Engineer: A tryptophan on a strand is the landmark of this site. The target is a restriction endonuclease domain-containing protein from Aquificota, and the binder is a nanobody, numbered sequentially along its chain.

Target: MPALAEKKKPKTTGEKKKGRPKIPDYLVYEILGNKKIYYRDYKKVLSGELPPEAVMGSSDLQAWIIFLITSFLSKKIDLKKYMVLINEVGYFYTPSRSKKWLNLDIAIINRKKLGKPAGTYLKVPPEVVIEVDTKADLKKFGSEMDYFLKKTETLLESGVKKVIWIFTKEKKLLVGEKGKRWFITDWDDNIDLIEDIKLNLHQLLKEESGE

Starting binder: QVQLQESGGGLVQAGGSLRLSCAASERTFSRYAMGWFRQGPGKEREFAAAISRDGAITYYADSVKGRFTISRDNDKNTVYLQMNSLKPDDTAVYYCAAARNIALIGGEESLYYPYWGQGTQVTVSS

The predicted pose of the binder on its target:
Amino acid sequence: MPALAEKKKPKTTGEKKKGRPKIPDYLVYEILGNKKIYYRDYKKVLSGELPPEAVMGSSDLQAWIIFLITSFLSKKIDLKKYMVLINEVGYFYTPSRSKKWLNLDIAIINRKKLGKPAGTYLKVPPEVVIEVDTKADLKKFGSEMDYFLKKTETLLESGVKKVIWIFTKEKKLLVGEKGKRWFITDWDDNIDLIEDIKLNLHQLLKEESGE
Amino acid sequence: QVQLQESGGGLVQAGGSLRLSCAASERTFSRYAMGWFRQGPGKEREFAAAISRDGAITYYADSVKGRFTISRDNDKNTVYLQMNSLKPDDTAVYYCAAARNIALIGGEESLYYPYWGQGTQVTVSS
Repeated sequence: MPALAEKKKPKTTGEKKKGRPKIPDYLVYEILGNKKIYYRDYKKVLSGELPPEAVMGSSDLQAWIIFLITSFLSKKIDLKKYMVLINEVGYFYTPSRSKKWLNLDIAIINRKKLGKPAGTYLKVPPEVVIEVDTKADLKKFGSEMDYFLKKTETLLESGVKKVIWIFTKEKKLLVGEKGKRWFITDWDDNIDLIEDIKLNLHQLLKEESGE
Repeated sequence: QVQLQESGGGLVQAGGSLRLSCAASERTFSRYAMGWFRQGPGKEREFAAAISRDGAITYYADSVKGRFTISRDNDKNTVYLQMNSLKPDDTAVYYCAAARNIALIGGEESLYYPYWGQGTQVTVSS
């Protein structure tokens, strides 16, 4: 009986209180430092223009490069010593209570540190992380490079020894390594992955294209 | 080797703009990444901006992001630094430099650039 309710002061008219938009947790791509980073185009999911799965997939080029690198690694790396994890691997990079995570495209991890996969996000830093572009919405950063450098720094500080970014638009690599100088180079340069294994991305792609 | 010559320096009021140019003598200029460095009065030489050899990647020091723009014209063997919203702290000798690859290491980027210009003075008055 709302009309019979005891006392009714008119609601203050004019302005609805605007709450912050509530962004569902499944649209969070990762948590970098103190920032929740959402999937690119997440606002189109909030508006109903796109379903959630439309912003979570890899491009065909990203997926192909990840496959080629992983296939190359499977033939070269000591799989008794290392495990290679792919498919947007979650990594808890802070003490367990904070539950901050980053998504990784390719993680090379020491089997002695990991043990058997537990069906949870990684809690042990990979030796090497390889990233191919990003699905992250970067509008919170002054530039895309600011994001790449911040994520690299965060990974290295957590105990990762080397981070390699592959930029498919620019056809460049960024190599960040703890205790060493970081650099940007071309896909046709040989870069050190782990131990004596080197990657030449241009050559790897050329071999697969038949050229 | 590569010979580099900067130009376009001068005196400018705070808030103003200036465009530096760096001409290269080498016919294979397009095979080099290019950088701009600066050395203020009583300071060490510091990194300002870099561009890959094809122009696909640019990178800026935090102190100049959003105000400076590096670009290149490989047909003219020239790299540019557009400097906007200039501050007195931007007063320095500006050097262009060339290397095979961009180096991204805090405070020692100059060690990776083997070829240098003579510098051009930029003075920003308050």

Analyst: All structures and outcomes here are computed, with no experimental check. The starting binder, our first parent, has no reliable placement on the target.

Engineer: Is the I105D+Y112E variant predicted to bind more tightly than the parent?

Analyst: No, predicted binding is weaker. Both changes put acids in place of hydrophobic CDR3 residues. Neither design docks convincingly, so contacts cannot explain the loss.

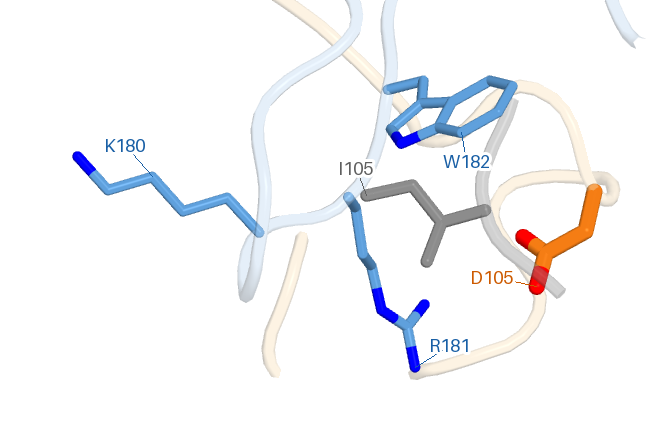
I105D near target K180, R181 and W182, with the old side chain gray, the new one orange and target residues blue. Here and below, any dashes link polar atoms that lie close in one sampled model; some don't hold up in repeat predictions, and the text doesn't count them.

Engineer: Would E109W make modelled binding weaker or stronger?

Analyst: Stronger, most likely, and it becomes the parent. With a large aromatic replacing this CDR3 acid, the binder settles into a defined pose. W109 itself makes no lasting target contact, so the benefit may be indirect, through loop shape or the loss of a charge.

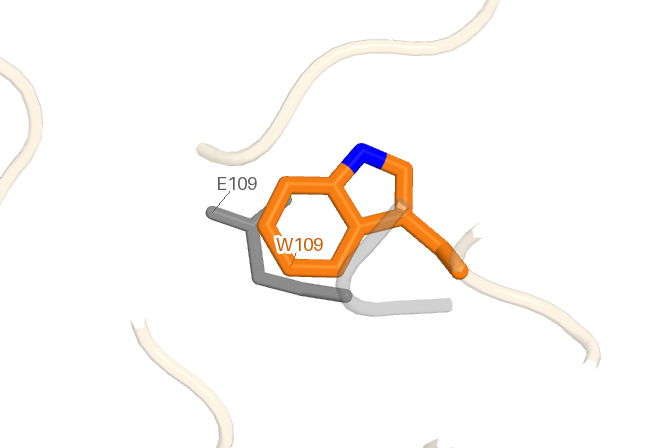
E109W, with no target residue near enough to draw.

Engineer: My colleague thinks predicted binding is poorer for I57S+L104I than for the parent. Is that true?

Analyst: Yes, it is far poorer in the prediction. In the parent, I57 in CDR2 rests against target F167, E170, K172 and I184. L104 in CDR3 touches target I184 and hydrogen-bonds to W182, backbone to backbone. The variant has no dependable pose. Serine offers less packing surface and isoleucine branches closer to the backbone, so either could be responsible.

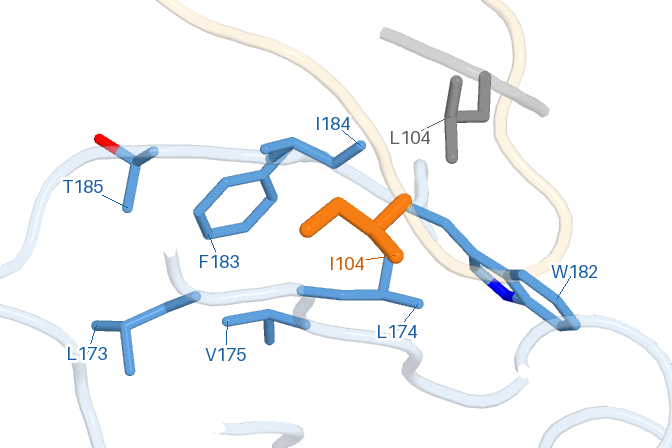
L104I overlaid on the parent's pose, near target L174, W182, F183 and I184.

Engineer: How would computed binding shift with Y112N?

Analyst: It would likely weaken. The ring of Y112 in CDR3 lies against target R181, and with asparagine the binder's placement becomes uncertain. A small amide probably cannot replace the broad face that a ring offers arginine.

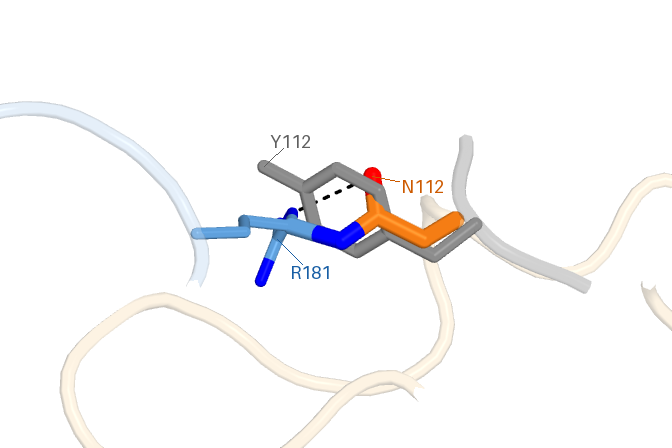
Y112N beside target R181.

Engineer: If L104M+Y112V were built, would it beat the parent?

Analyst: Probably not; it is predicted to fall far short. Flexible methionine replaces the leucine against target I184, short valine replaces the ring against R181, and no clear pose remains. Losing the ring may hurt again, though the changes cannot be separated.

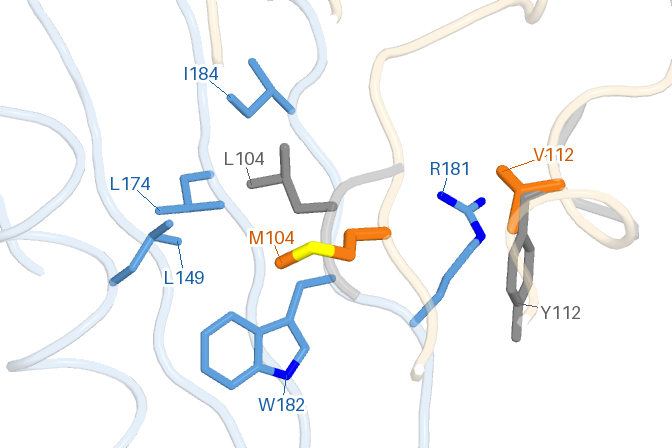
L104M+Y112V overlaid on the parent's pose, near target L149, R181, W182 and I184.

Engineer: Rate D54N+I57S as positive, negative or null for predicted affinity.

Analyst: Negative, most likely. D54 in CDR2 forms a salt bridge with target K172, which binder I57 also leans on. The variant removes both the charge and the hydrophobic bulk, and no longer docks reliably. Either loss could loosen CDR2.

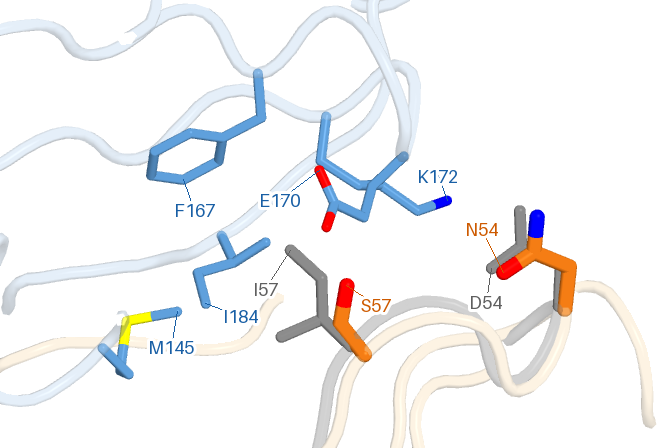
D54N+I57S overlaid on the parent's pose, near target F167, E170, K172 and I184.

Engineer: Is N101R+I105T expected to bind more tightly than the parent?

Analyst: Yes, it is predicted to bind much more tightly, and both CDR3 changes join W109 in the parent. N101 lay against target F183 and T185, hydrogen-bonding to the latter. R101 gives up that bond but keeps the packing, and reaches on to form a salt bridge with target D189 and a hydrogen bond to the N190 backbone.

T105, like the isoleucine, touches target W182 and bonds to its backbone, while its own backbone now bonds to R181. Binder S52 also meets target K172. Arginine's long stem and charged tip seem well suited to a nonpolar patch beside an acid, but this variant cannot divide the credit.

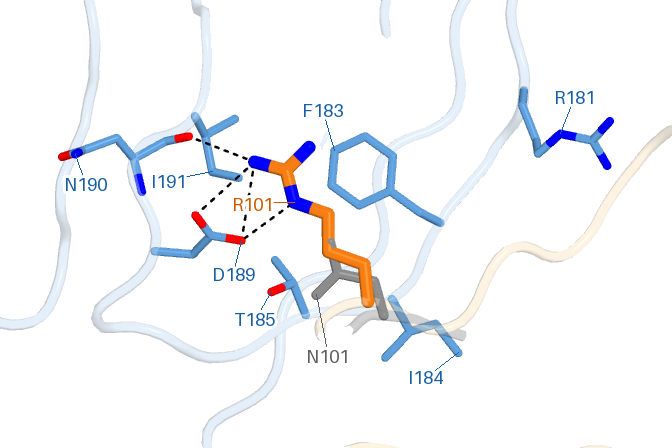
N101R near target F183, T185, D189 and N190.

Engineer: Would Y59L+Y112F make predicted binding weaker or stronger?

Analyst: Probably neither; it is roughly equal, so the parent stays. F112 still lies against target R181, suggesting that the tyrosine hydroxyl is dispensable. In CDR2, L59 keeps the tyrosine's contact with target M145 but loses L149. Elsewhere, gains at target D189 and L174 may offset losses at F167 and I184.

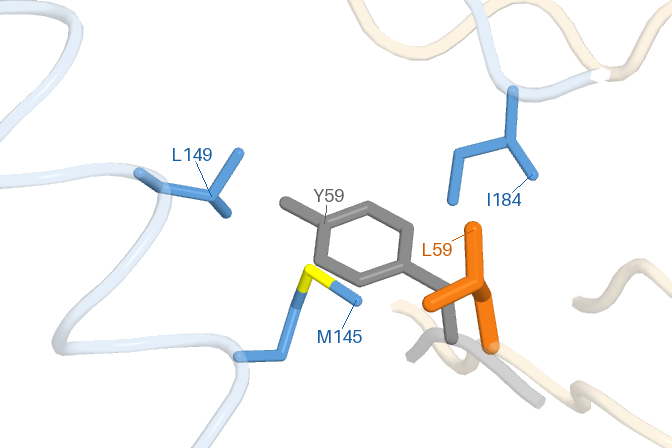
Y59L near target M145, L149 and I184.

Engineer: My colleague thinks modelled binding is poorer with D54N alone. Do you agree?

Analyst: Yes, the predicted loss is large. Asparagine is about the size of aspartate but neutral, so the salt bridge to target K172 disappears, and N54 only grazes E170 and K172. Binder R53 also ends up near that lysine, positive against positive. New contacts, from binder R100 to target D189 and binder W109 to target R181, do not compensate. The charge at 54 appears important.

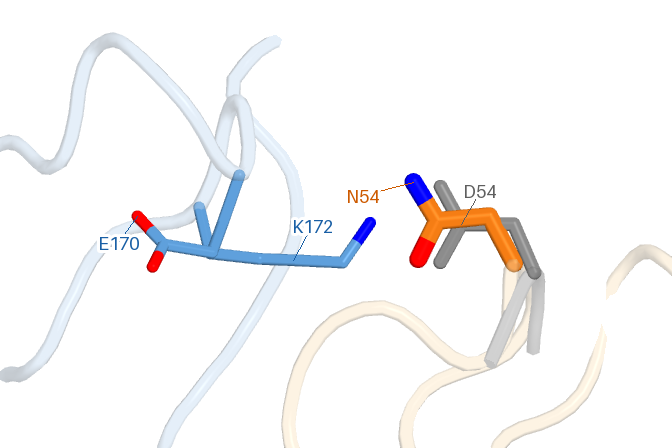
D54N near target E170 and K172.

Engineer: How would predicted binding shift with Y59I+T105D?

Analyst: It would probably strengthen, and this becomes the parent. I59 gives up the tyrosine's packing against target M145 and L149 and only brushes I184. D105 loses the threonine's hydrogen bonds and rests against target R181, a complementary charge, though without a salt bridge.

Elsewhere, binder L104 gains target L149 and binder W109 gains target I184, while binder S52, I57 and K65 lose contact with target K172, F167 and D146, respectively. CDR3 may be seated better, but such a mixed exchange does not clearly explain the gain.

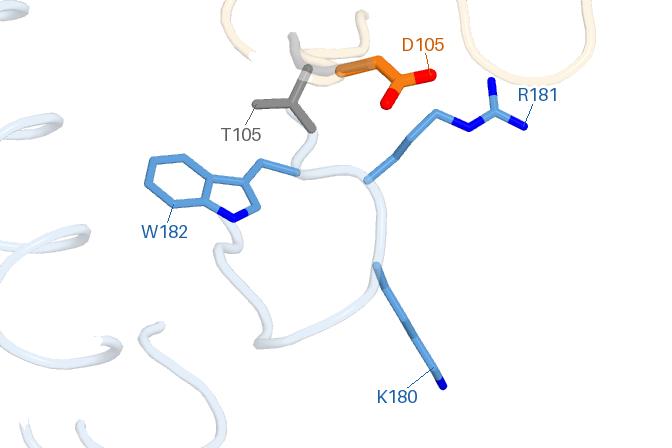
T105D near target K180, R181 and W182.

Engineer: If E108W were built, would it beat the parent?

Analyst: Probably not; modelled binding is much weaker. Neither residue at this CDR3 position holds a steady target contact, but binder L104 loses target L149. The bulky ring may disturb the loop, although the contacts say little about why the cost is so high.

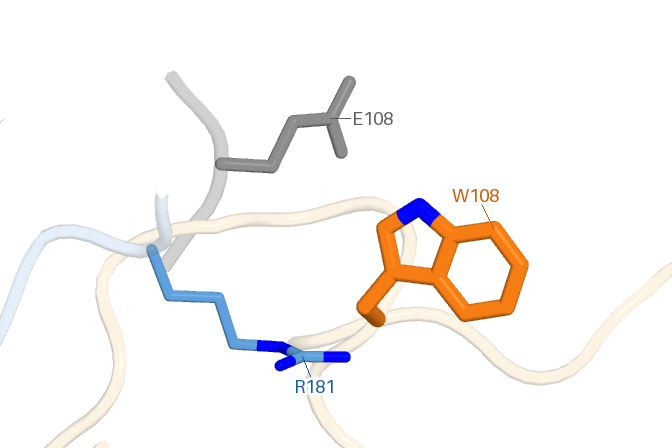
E108W near target R181, with the parent overlaid on the variant's pose.

Engineer: Is R101L positive, negative or null for computed affinity?

Analyst: Strongly negative, most likely. Leucine could in principle cover target F183 and T185, but it cannot pair with D189 or donate a side-chain hydrogen bond to the N190 backbone. The binder loses its defined pose, which suggests that arginine's reach and charged tip matter.

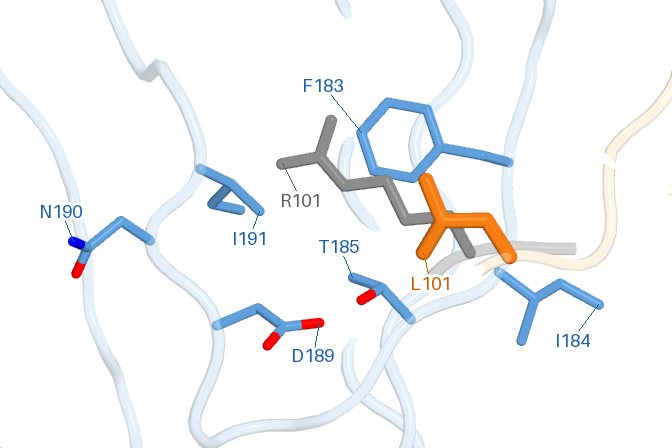
R101L near target F183, T185, D189 and N190.

Engineer: Is L104I+W109R predicted to bind more tightly than the parent?

Analyst: No, computed binding is far weaker. I104 keeps the packing and backbone bond with target W182 but trades L149 for L174 and I184. Binder W109 covered target L149 and I184, whereas R109 finds no stable partner. A new salt bridge from binder D105 to target R181 does not rescue the variant. Losing the aromatic cover is a plausible cause, though L104I may contribute.

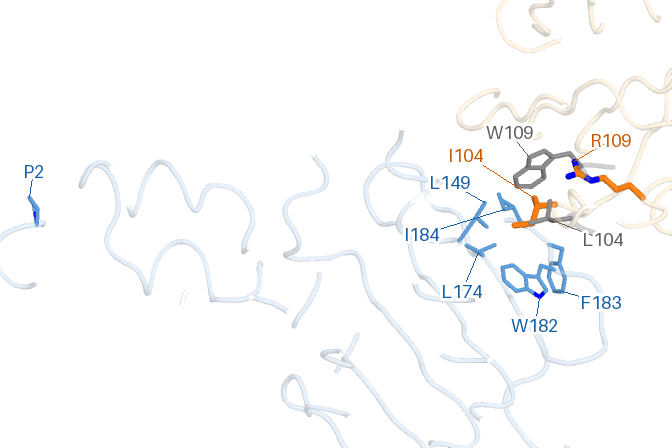
L104I+W109R near target L149, L174, W182 and I184.

Engineer: Would L111R make modelled binding weaker or stronger?

Analyst: Much weaker, most likely. L111 in CDR3 only skims target R181, and R111 makes no lasting contact. Binder L104 shifts from target L149 to F183 and I184, and binder I59 takes over from W109 against target I184. A positive charge near target R181 may rearrange the loop.

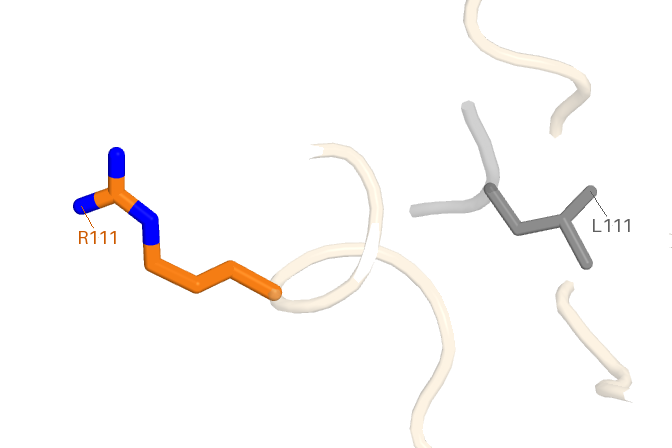
L111R with the parent overlaid on the variant's pose and no target residue near enough to draw.

Engineer: Is my colleague correct that predicted binding is poorer with R101N+D105I?

Analyst: Yes, by a wide predicted margin. Restoring these starting residues removes the arginine that reaches target D189 and N190 and the acid beside R181, leaving no trustworthy pose. That agrees with R101L, although D105I may share the blame.

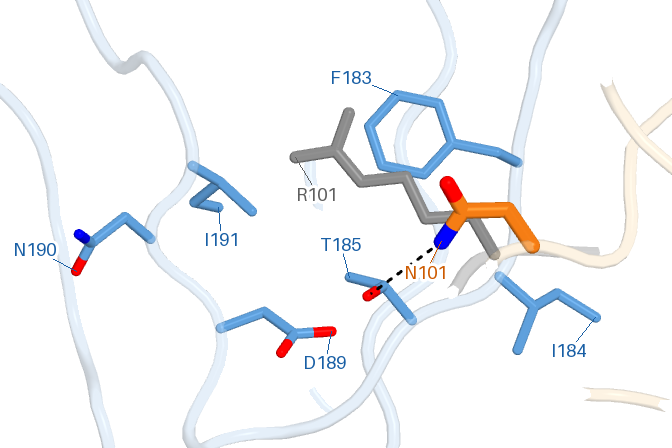
R101N near target F183, T185, D189 and N190.

Engineer: Which design is best overall?

Analyst: The one carrying Y59I+N101R+I105D+E109W relative to the start. It has a confidently modelled interface and is predicted to bind far better than the starting binder.

Final binder: QVQLQESGGGLVQAGGSLRLSCAASERTFSRYAMGWFRQGPGKEREFAAAISRDGAITIYADSVKGRFTISRDNDKNTVYLQMNSLKPDDTAVYYCAAARRIALDGGEWSLYYPYWGQGTQVTVSS

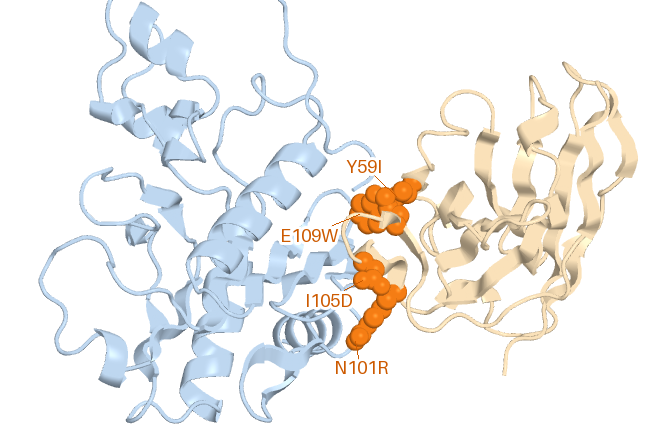
The whole final complex, with the target pale blue, the binder pale orange and side chains that differ from the start as orange spheres.

Engineer: What does this target want from a binder?

Analyst: The predictions favor a CDR3 that pairs with the target's strand, binder I102 and L104 bonding backbone to backbone with target I184 and W182. Around that, they favor complementary charges. The best-supported are an acid at binder 54 for target K172 and arginine at 101 for target D189. Binder R53 and R100 also engage the target's acidic D186 and D188 patch, though neither is varied.

They also favor hydrophobic cover, with binder L104 and W109 over target L149 and its neighbors, I57 against target E170 and K172, and an aromatic ring at 112 against target R181. The preferences at binder 57, 59, 104 and 105 are less certain, since those positions change only alongside others. The predictions argue against neutralizing binder 54 or 101, removing the ring at 112, or placing tryptophan at 108 or arginine at 111, where changes are costly despite little direct contact with the target.